# Nanobody design against a gammaproteobacterial glutaredoxin

The target was a glutaredoxin from Gammaproteobacteria.

Target sequence: MSEIIIYAKDYCPYCKTAKALMKSLNWQFHEIDVTHNATAFAEMVSLSQRKTVPQIFIKGEHIGGCDDFKAYLKQRGALSVSGDE

Starting nanobody, numbered sequentially along the chain: QVQLQESGGGLVQAGGSLRLSCAASGSDISIYAVDWDRQAPGKQRELVATINDDGLTYYADSVKGRFTISRDNAKNTVYLQMNSLKPEDTAVYYCNAARSDRFLGEQSYWGQGTQVTVSS

Structure prediction before any mutation:
Amino acid sequence: MSEIIIYAKDYCPYCKTAKALMKSLNWQFHEIDVTHNATAFAEMVSLSQRKTVPQIFIKGEHIGGCDDFKAYLKQRGALSVSGDE
Amino acid sequence: QVQLQESGGGLVQAGGSLRLSCAASGSDISIYAVDWDRQAPGKQRELVATINDDGLTYYADSVKGRFTISRDNAKNTVYLQMNSLKPEDTAVYYCNAARSDRFLGEQSYWGQGTQVTVSS
């Protein structure tokens, strides 16, 4: 099990993409909804220095948004085998 | 897709106030989260304040209570009201507009910057 945290909004398609990738890998994650939560939004910005969703952390390390997460998966061989070519 | 132009910088004495403007063109600023960053000579760029597309805000501890970020979508502009200015606020201030788009990915656009100089 990995300690995965994702900051997300309800209506965010890119957040849904990131979560779908995690689910397809059978990865568990903790979702923090920032849609109407000023404290959670400020926490996300403070920890990531980014203002958009999603923002993903794995074992306390800031990975980035969905594009960064896809790159992270490709480096580990988890995504590039799935047919990016 | 969006071009940003900062204005409102200048020279001000400690304790004074300035209002910075980040005027957007080419796209509607309302769909973007916007921050103000600053960079002093020889220092790393630091995040100062953020306002997202839903109006939620963030302030760095160093400016909390003195600076206020706001947006006027009708004027396609984001503002930074800076009160109680200190010499350590001296920097070039940049605005950045960003959004995450499922098809275009994460988009980020920077302005050219405006100089703020606070004399003691």

None of these binders was made or tested, so every structure and every effect on binding is a prediction.

## Trial 1: T57S + S100Y

T57S + S100Y was predicted to diminish binding sharply. In CDR3, S100 had donated a hydrogen bond to the backbone of target V53. Tyrosine gave that up to lie against target Y14 and bond to D67, while binder E106 traded its bond to target D67 for one to T52. Position 57 only grazed target F41 and A42 either way, so the CDR3 rearrangement seemed the likelier cause.

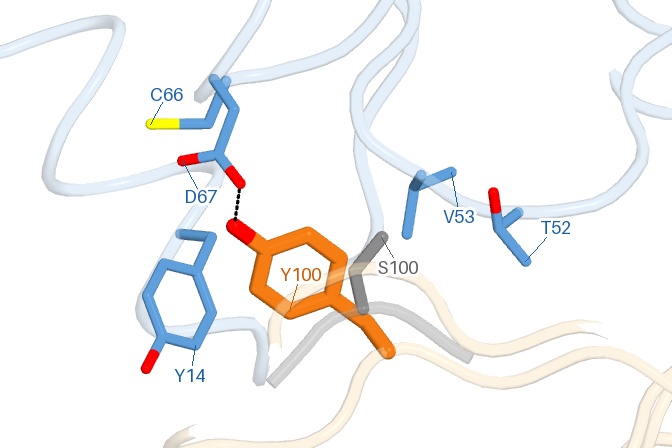
S100Y with target Y14, T52, V53, C66 and D67; the old side chain is gray, the new one orange and the target blue. These views use one predicted model apiece and draw its polar contacts as dashes; the text follows the consensus of the predictions, so the two can differ.

## Trial 2: Y58A + S108D

The calculation strongly disfavored Y58A + S108D. Y58 in CDR2 had covered A42, V45 and S46 on a target helix. Alanine reached F41 but lost S46, and binder L47 and T50 picked up target V45, probably a poor substitute for an aromatic ring. Position 108 made no lasting contact before or after.

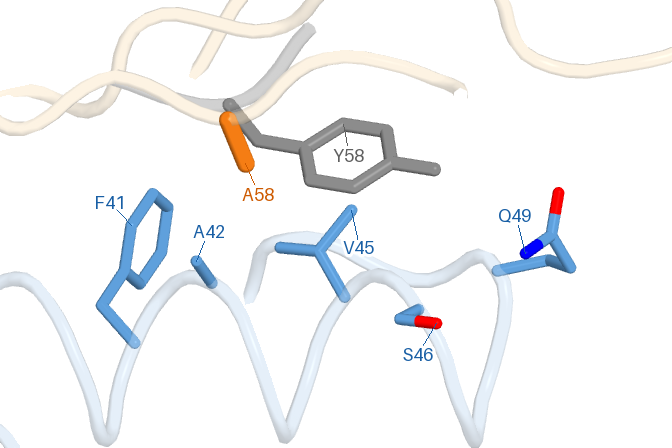
Y58A with target F41, A42, V45, S46 and Q49.

## Trial 3: T50F + T57F + S100Y

T50F + T57F + S100Y ranked far below the running best, still the starting design, and could not be placed reliably on the target. T50 in CDR2 had rested against target F41 and K51, where a ring may not have fitted. The serine hydroxyl that bonded to target V53 was also gone.

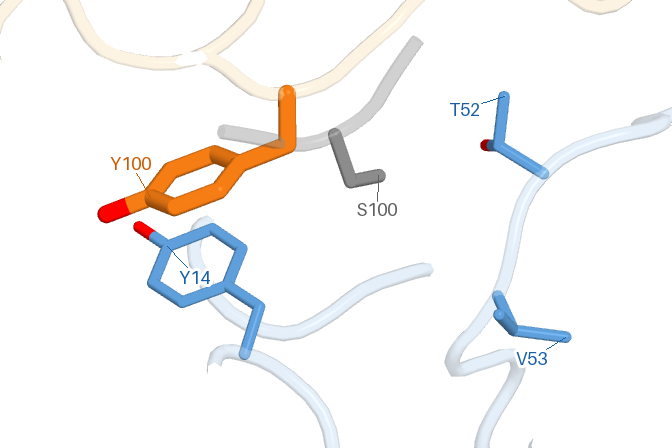
S100Y laid onto the earlier pose, with target Y14, T52 and V53.

## Trial 4: Y58T + E106T

Y58T + E106T was heavily disfavored, and its binding mode was uncertain. E106 in CDR3 had hydrogen-bonded to the backbone of target C66, although it sat near the like charges of D67 and D68. Any relief from neutralizing it was apparently outweighed by shortening this side chain, losing the Y58 ring, or both.

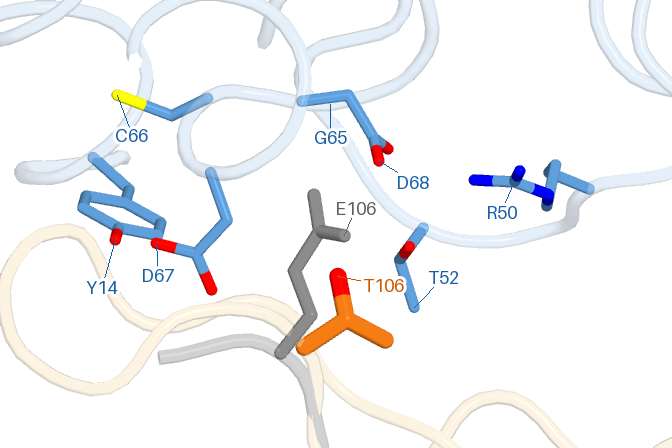
E106T superposed on the earlier pose, with target Y14, T52, C66, D67 and D68.

## Trial 5: T50G + T57D + S100G

Predicted binding fell steeply with T50G + T57D + S100G, and no dependable complex emerged. The glycines removed side chains that had met target F41, K51 and V53, and may have loosened both loops. Aspartate also put a charge near the nonpolar target residues F41 and A42.

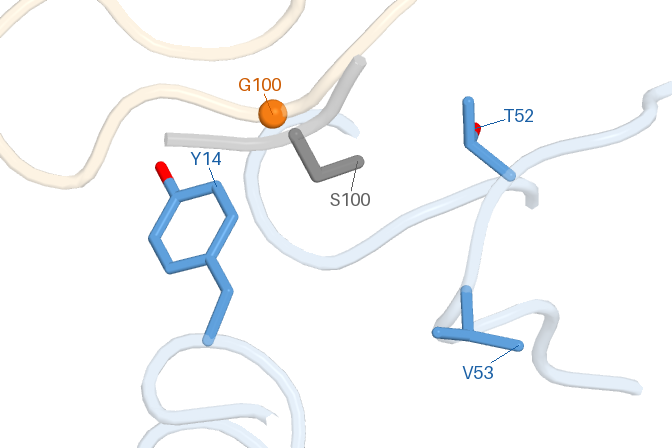
S100G laid onto the earlier pose, with target Y14, T52 and V53.

## Trial 6: D54T + N96T

D54T + N96T ranked much lower, with no trustworthy placement. D54 in CDR2 had formed a salt bridge with target K9 and a hydrogen bond with Y11, while N96 in CDR3 had bonded to target K51. Threonine is uncharged and branches close to the backbone, so it plausibly served both lysines less well.

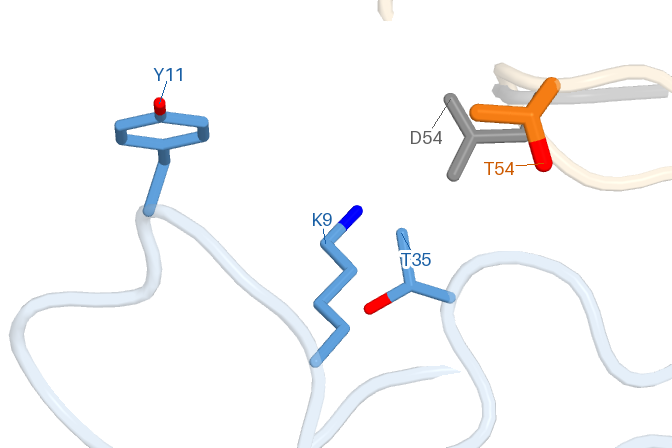
D54T with target K9, Y11 and T35.

## Trial 7: N52S + L56N + Y58R

The calculation went strongly against N52S + L56N + Y58R and left the pose unresolved. These CDR2 positions had together covered target A38, F41, A42, V45 and S46. That helix face is mostly nonpolar, so replacing leucine and tyrosine with an amide and a charge was probably a mismatch.

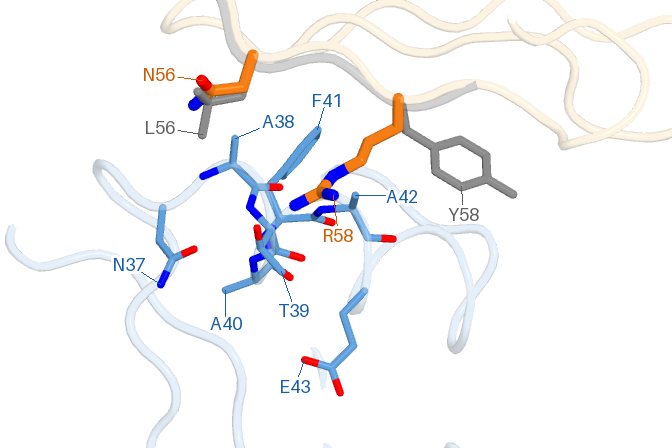
Y58R and L56N superposed on the earlier pose, with target N37 through E43.

## Trial 8: T57I + R99K + D101L

T57I + R99K + D101L was predicted to diminish binding greatly. Position 57 stayed peripheral, and K99 lost the arginine's faint contact with target T52. L101 gained a hydrogen bond to target Y14, but through its backbone. Meanwhile binder S100 let go of target V53, and binder R102 left P13 and Y14, suggesting an unhelpful shift of CDR3.

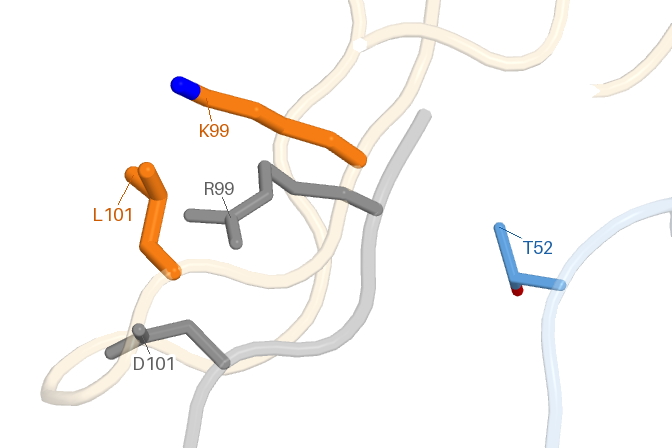
D101L and R99K with target T52.

## Trial 9: N52T + D53G + D54N

N52T + D53G + D54N fell far down the ranking and gave no credible complex. Binder D53 and D54 had both formed salt bridges with target K9, and the edits removed both charges. That was the likeliest cost, although binder position 52, beside target F41, changed too.

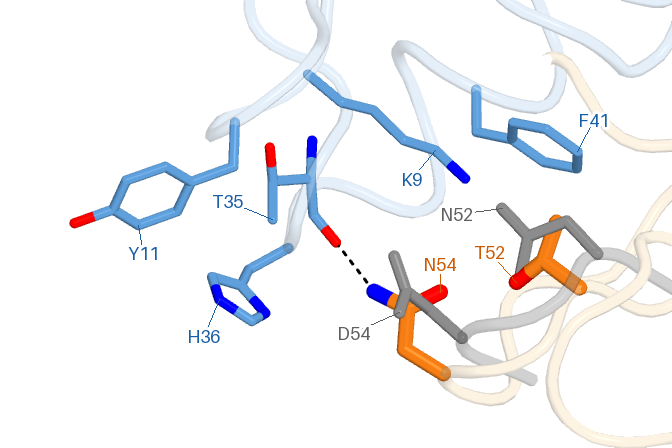
D54N and N52T with target K9, Y11, T35, H36 and F41.

## Trial 10: L56F + R102V

L56F + R102V was strongly disfavored, and its position on the target remained in doubt. L56 had nestled against target A38 and F41, and R102 in CDR3 had lain along target P13 and Y14. Phenylalanine may have been too bulky or valine too short; the pair could not separate these explanations.

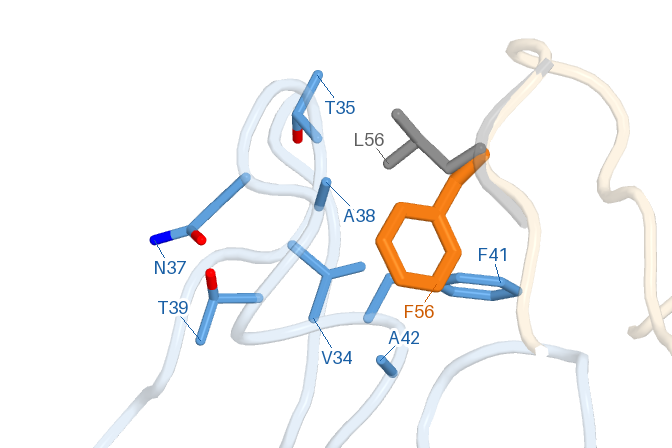
L56F laid onto the earlier pose, with target V34, T35, A38, F41 and A42.

## Trial 11: A33N + L56G + T57I

A large predicted loss of binding followed A33N + L56G + T57I, with no reliable structure of the complex. Glycine stripped away the leucine that covered target A38 and F41. In CDR1, A33 had sat against target K51, where the larger asparagine may have been crowded.

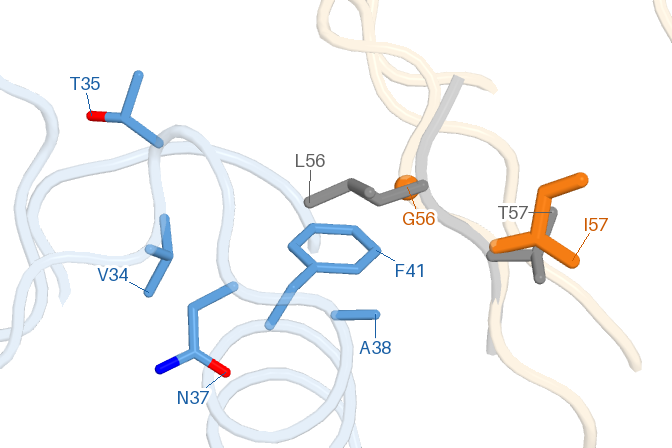
L56G and T57I superposed on the earlier pose, with target V34, T35, N37, A38 and F41.

## Trial 12: Y58A + S100V + R102I

Y58A + S100V + R102I ranked far lower. A58 again lost target S46. V100 touched target Y14 and T52 but had no hydroxyl for the V53 backbone, and I102 only skimmed P13 and Y14. Extra hydrophobicity in CDR3 apparently could not make up for the lost reach and hydrogen bonding.

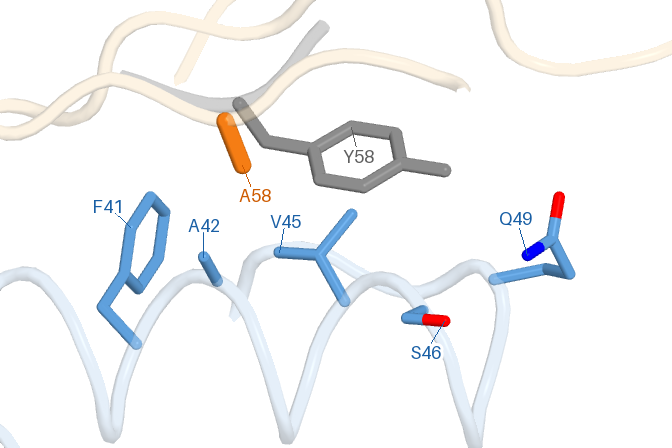
Y58A with target F41, A42, V45, S46 and Q49.

## Trial 13: A33L + D35L + Y58E

The calculation heavily disfavored A33L + D35L + Y58E and did not settle on a pose. D35 in CDR1 had formed a salt bridge with target K51, so the two leucines would have crowded that lysine while removing its countercharge. Glutamate at 58 was also an unlikely partner for target A42 and V45.

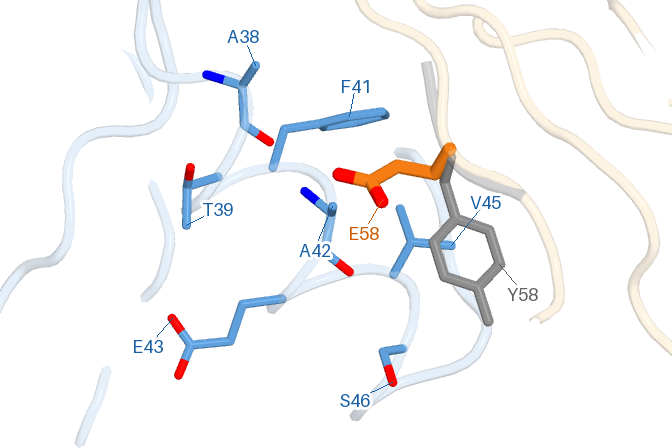
Y58E laid onto the earlier pose, with target F41, A42, E43, V45 and S46.

## Trial 14: S100G + D101W

S100G + D101W ranked lower, though by less than the preceding variants. D101 had hardly reached target Y14, whereas tryptophan spread over Y11, C12, P13 and Y14. However, glycine lost the bond to target V53, binder R102 left target P13, and binder E106 lost its bond to D67. These losses may have masked a useful aromatic contact.

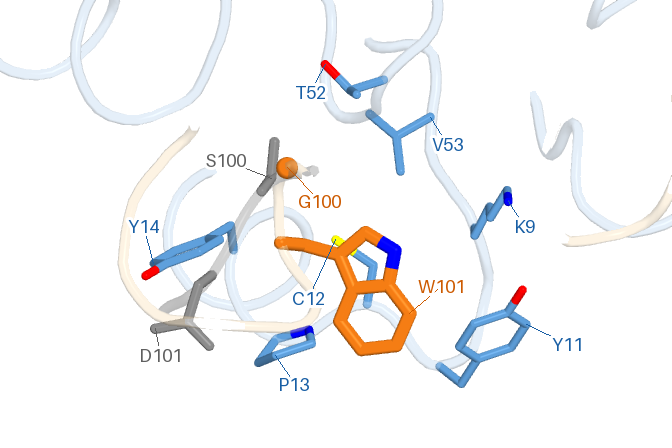
D101W and S100G with target K9, Y11, C12, P13, Y14, T52 and V53.

## Trial 15: N96Y + A98Q

N96Y + A98Q was predicted to diminish binding severely, and the model could not place the variant with confidence. N96 had hydrogen-bonded to target K51, and A98 had lightly brushed K51 and T52. Both replacements were larger and may have obstructed the space that the lysine occupied.

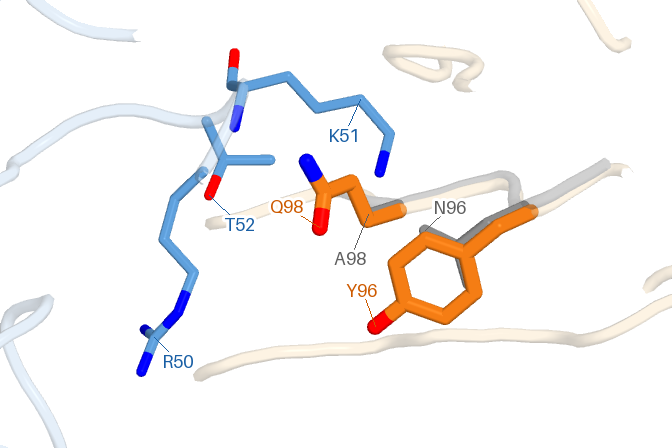
A98Q and N96Y superposed on the earlier pose, with target R50, K51 and T52.

## Trial 16: N52S + D54E + D101Y

N52S + D54E + D101Y was predicted to boost binding and became the running best. S52 stayed against target F41. E54 kept the salt bridge to target K9 and the hydrogen bond to Y11, and its longer side chain also reached T35. Y101 covered target Y11, C12 and P13, which the aspartate had not engaged.

Nearby, binder L56 added target H36 and N37, binder S100 switched its hydrogen bond from target V53 to K9, and binder R102 left P13 and Y14. Broader coverage with the charge pairs intact plausibly explained the gain, but no single edit could be credited.

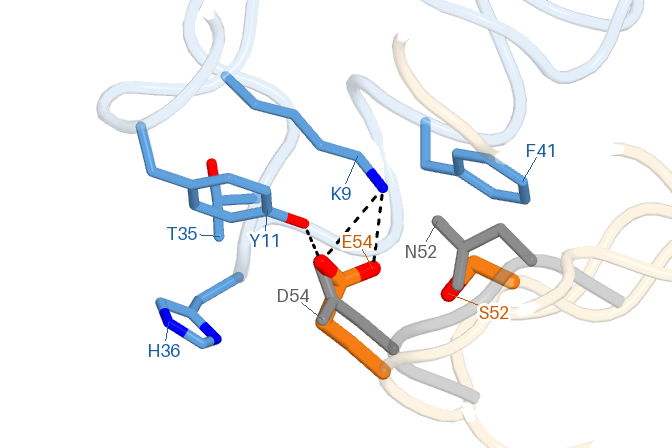
D54E and N52S with target K9, Y11, T35, H36 and F41.

## Trial 17: T50V + F103V

The calculation favored T50V + F103V, and both edits were carried forward into the running best. V50 kept the contacts with target F41 and K51, with a threonine-like shape but a methyl in place of the hydroxyl. In CDR3, F103 had lain against target Y14 and D67, and valine withdrew from both. Binder R102 now met Y14 and formed a salt bridge with D67, perhaps using the vacated space. Either edit, or both, could have produced the gain.

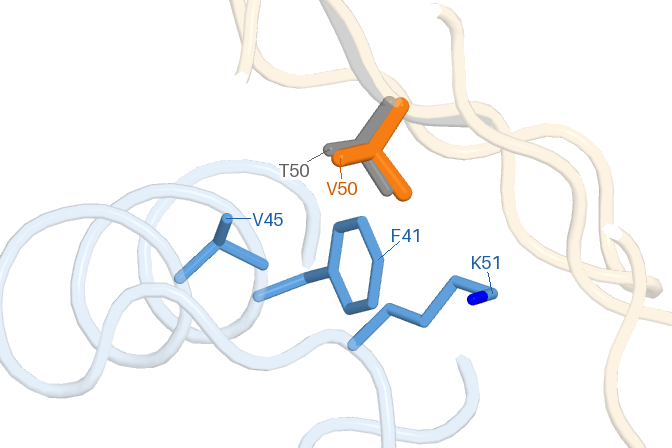
T50V with target F41, V45 and K51.

## Trial 18: D35N + N96D + R102S

D35N + N96D + R102S ranked below the new running best. The first two edits swapped roles around target K51: N35 made a hydrogen bond and D96 took over the salt bridge. S102 lost the arginine's salt bridge with target D67 and nearly all contact with Y14. Since K51 kept its partners, the loss of the arginine seemed the likelier cause.

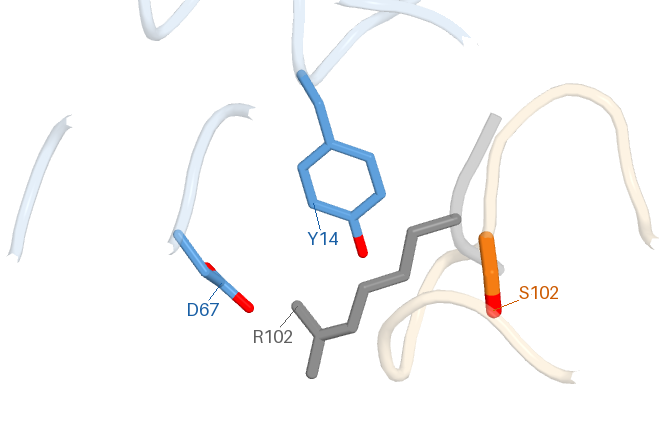
R102S with target Y14 and D67.

## Trial 19: E54D + S100Y + Y101D

E54D + S100Y + Y101D was predicted to diminish binding substantially. D54 kept the salt bridge to target K9 but lost Y11 and T35. Y100 left K9 to lie against target Y14, T52 and V53 and bond to the C66 backbone. D101 gave up target Y11, C12 and P13 for a backbone bond to Y14, and binder R102 lost its salt bridge with target D67. A tyrosine at 100 apparently could not stand in for these contacts.

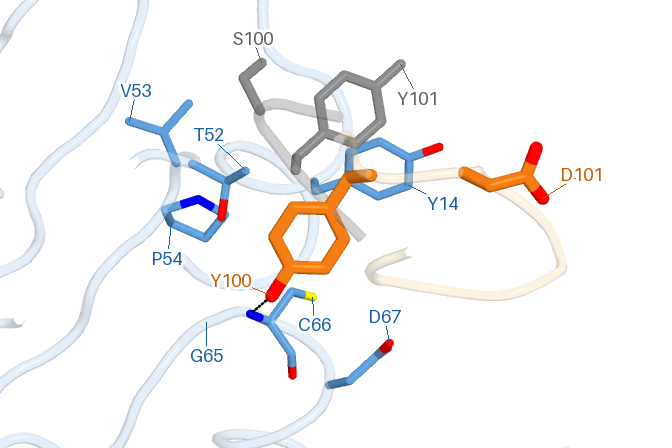
S100Y and Y101D with the old binder laid onto the new pose, showing target Y14, T52, V53, C66 and D67.

## The final design

The best design overall came from trial 17 and carried T50V + N52S + D54E + D101Y + F103V. It ranked far above the start, and its interface was predicted with confidence.

Final sequence: QVQLQESGGGLVQAGGSLRLSCAASGSDISIYAVDWDRQAPGKQRELVAVISDEGLTYYADSVKGRFTISRDNAKNTVYLQMNSLKPEDTAVYYCNAARSYRVLGEQSYWGQGTQVTVSS

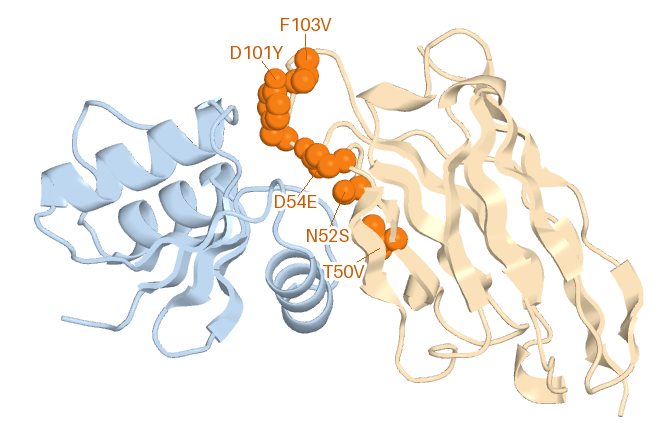
The final complex, with the target pale blue, the binder pale orange and the side chains that differ from the start as orange spheres.

## What this target wants from a binder

Every trial combined edits, so these preferences are inferred. The predictions favored acidic partners for two target lysines. K9 paired with binder D53 and E54, the glutamate also reaching target Y11 and T35. K51 was held by binder D35 and N96, with the small A33 alongside.

On the target helix from A38 to S46, the predictions favored close-fitting, largely nonpolar cover from CDR2: valine at 50, a small serine at 52, leucine at 56 and tyrosine at 58. In CDR3, they favored serine at 100, tyrosine at 101 over target Y11, C12 and P13, and arginine at 102 against target Y14 and D67. Binder position 103 did not need its ring.

The calculation disfavored variants that removed the charges facing target K9, added bulk around target K51, put phenylalanine or glycine at binder position 50, or replaced binder L56, Y58, S100 or R102.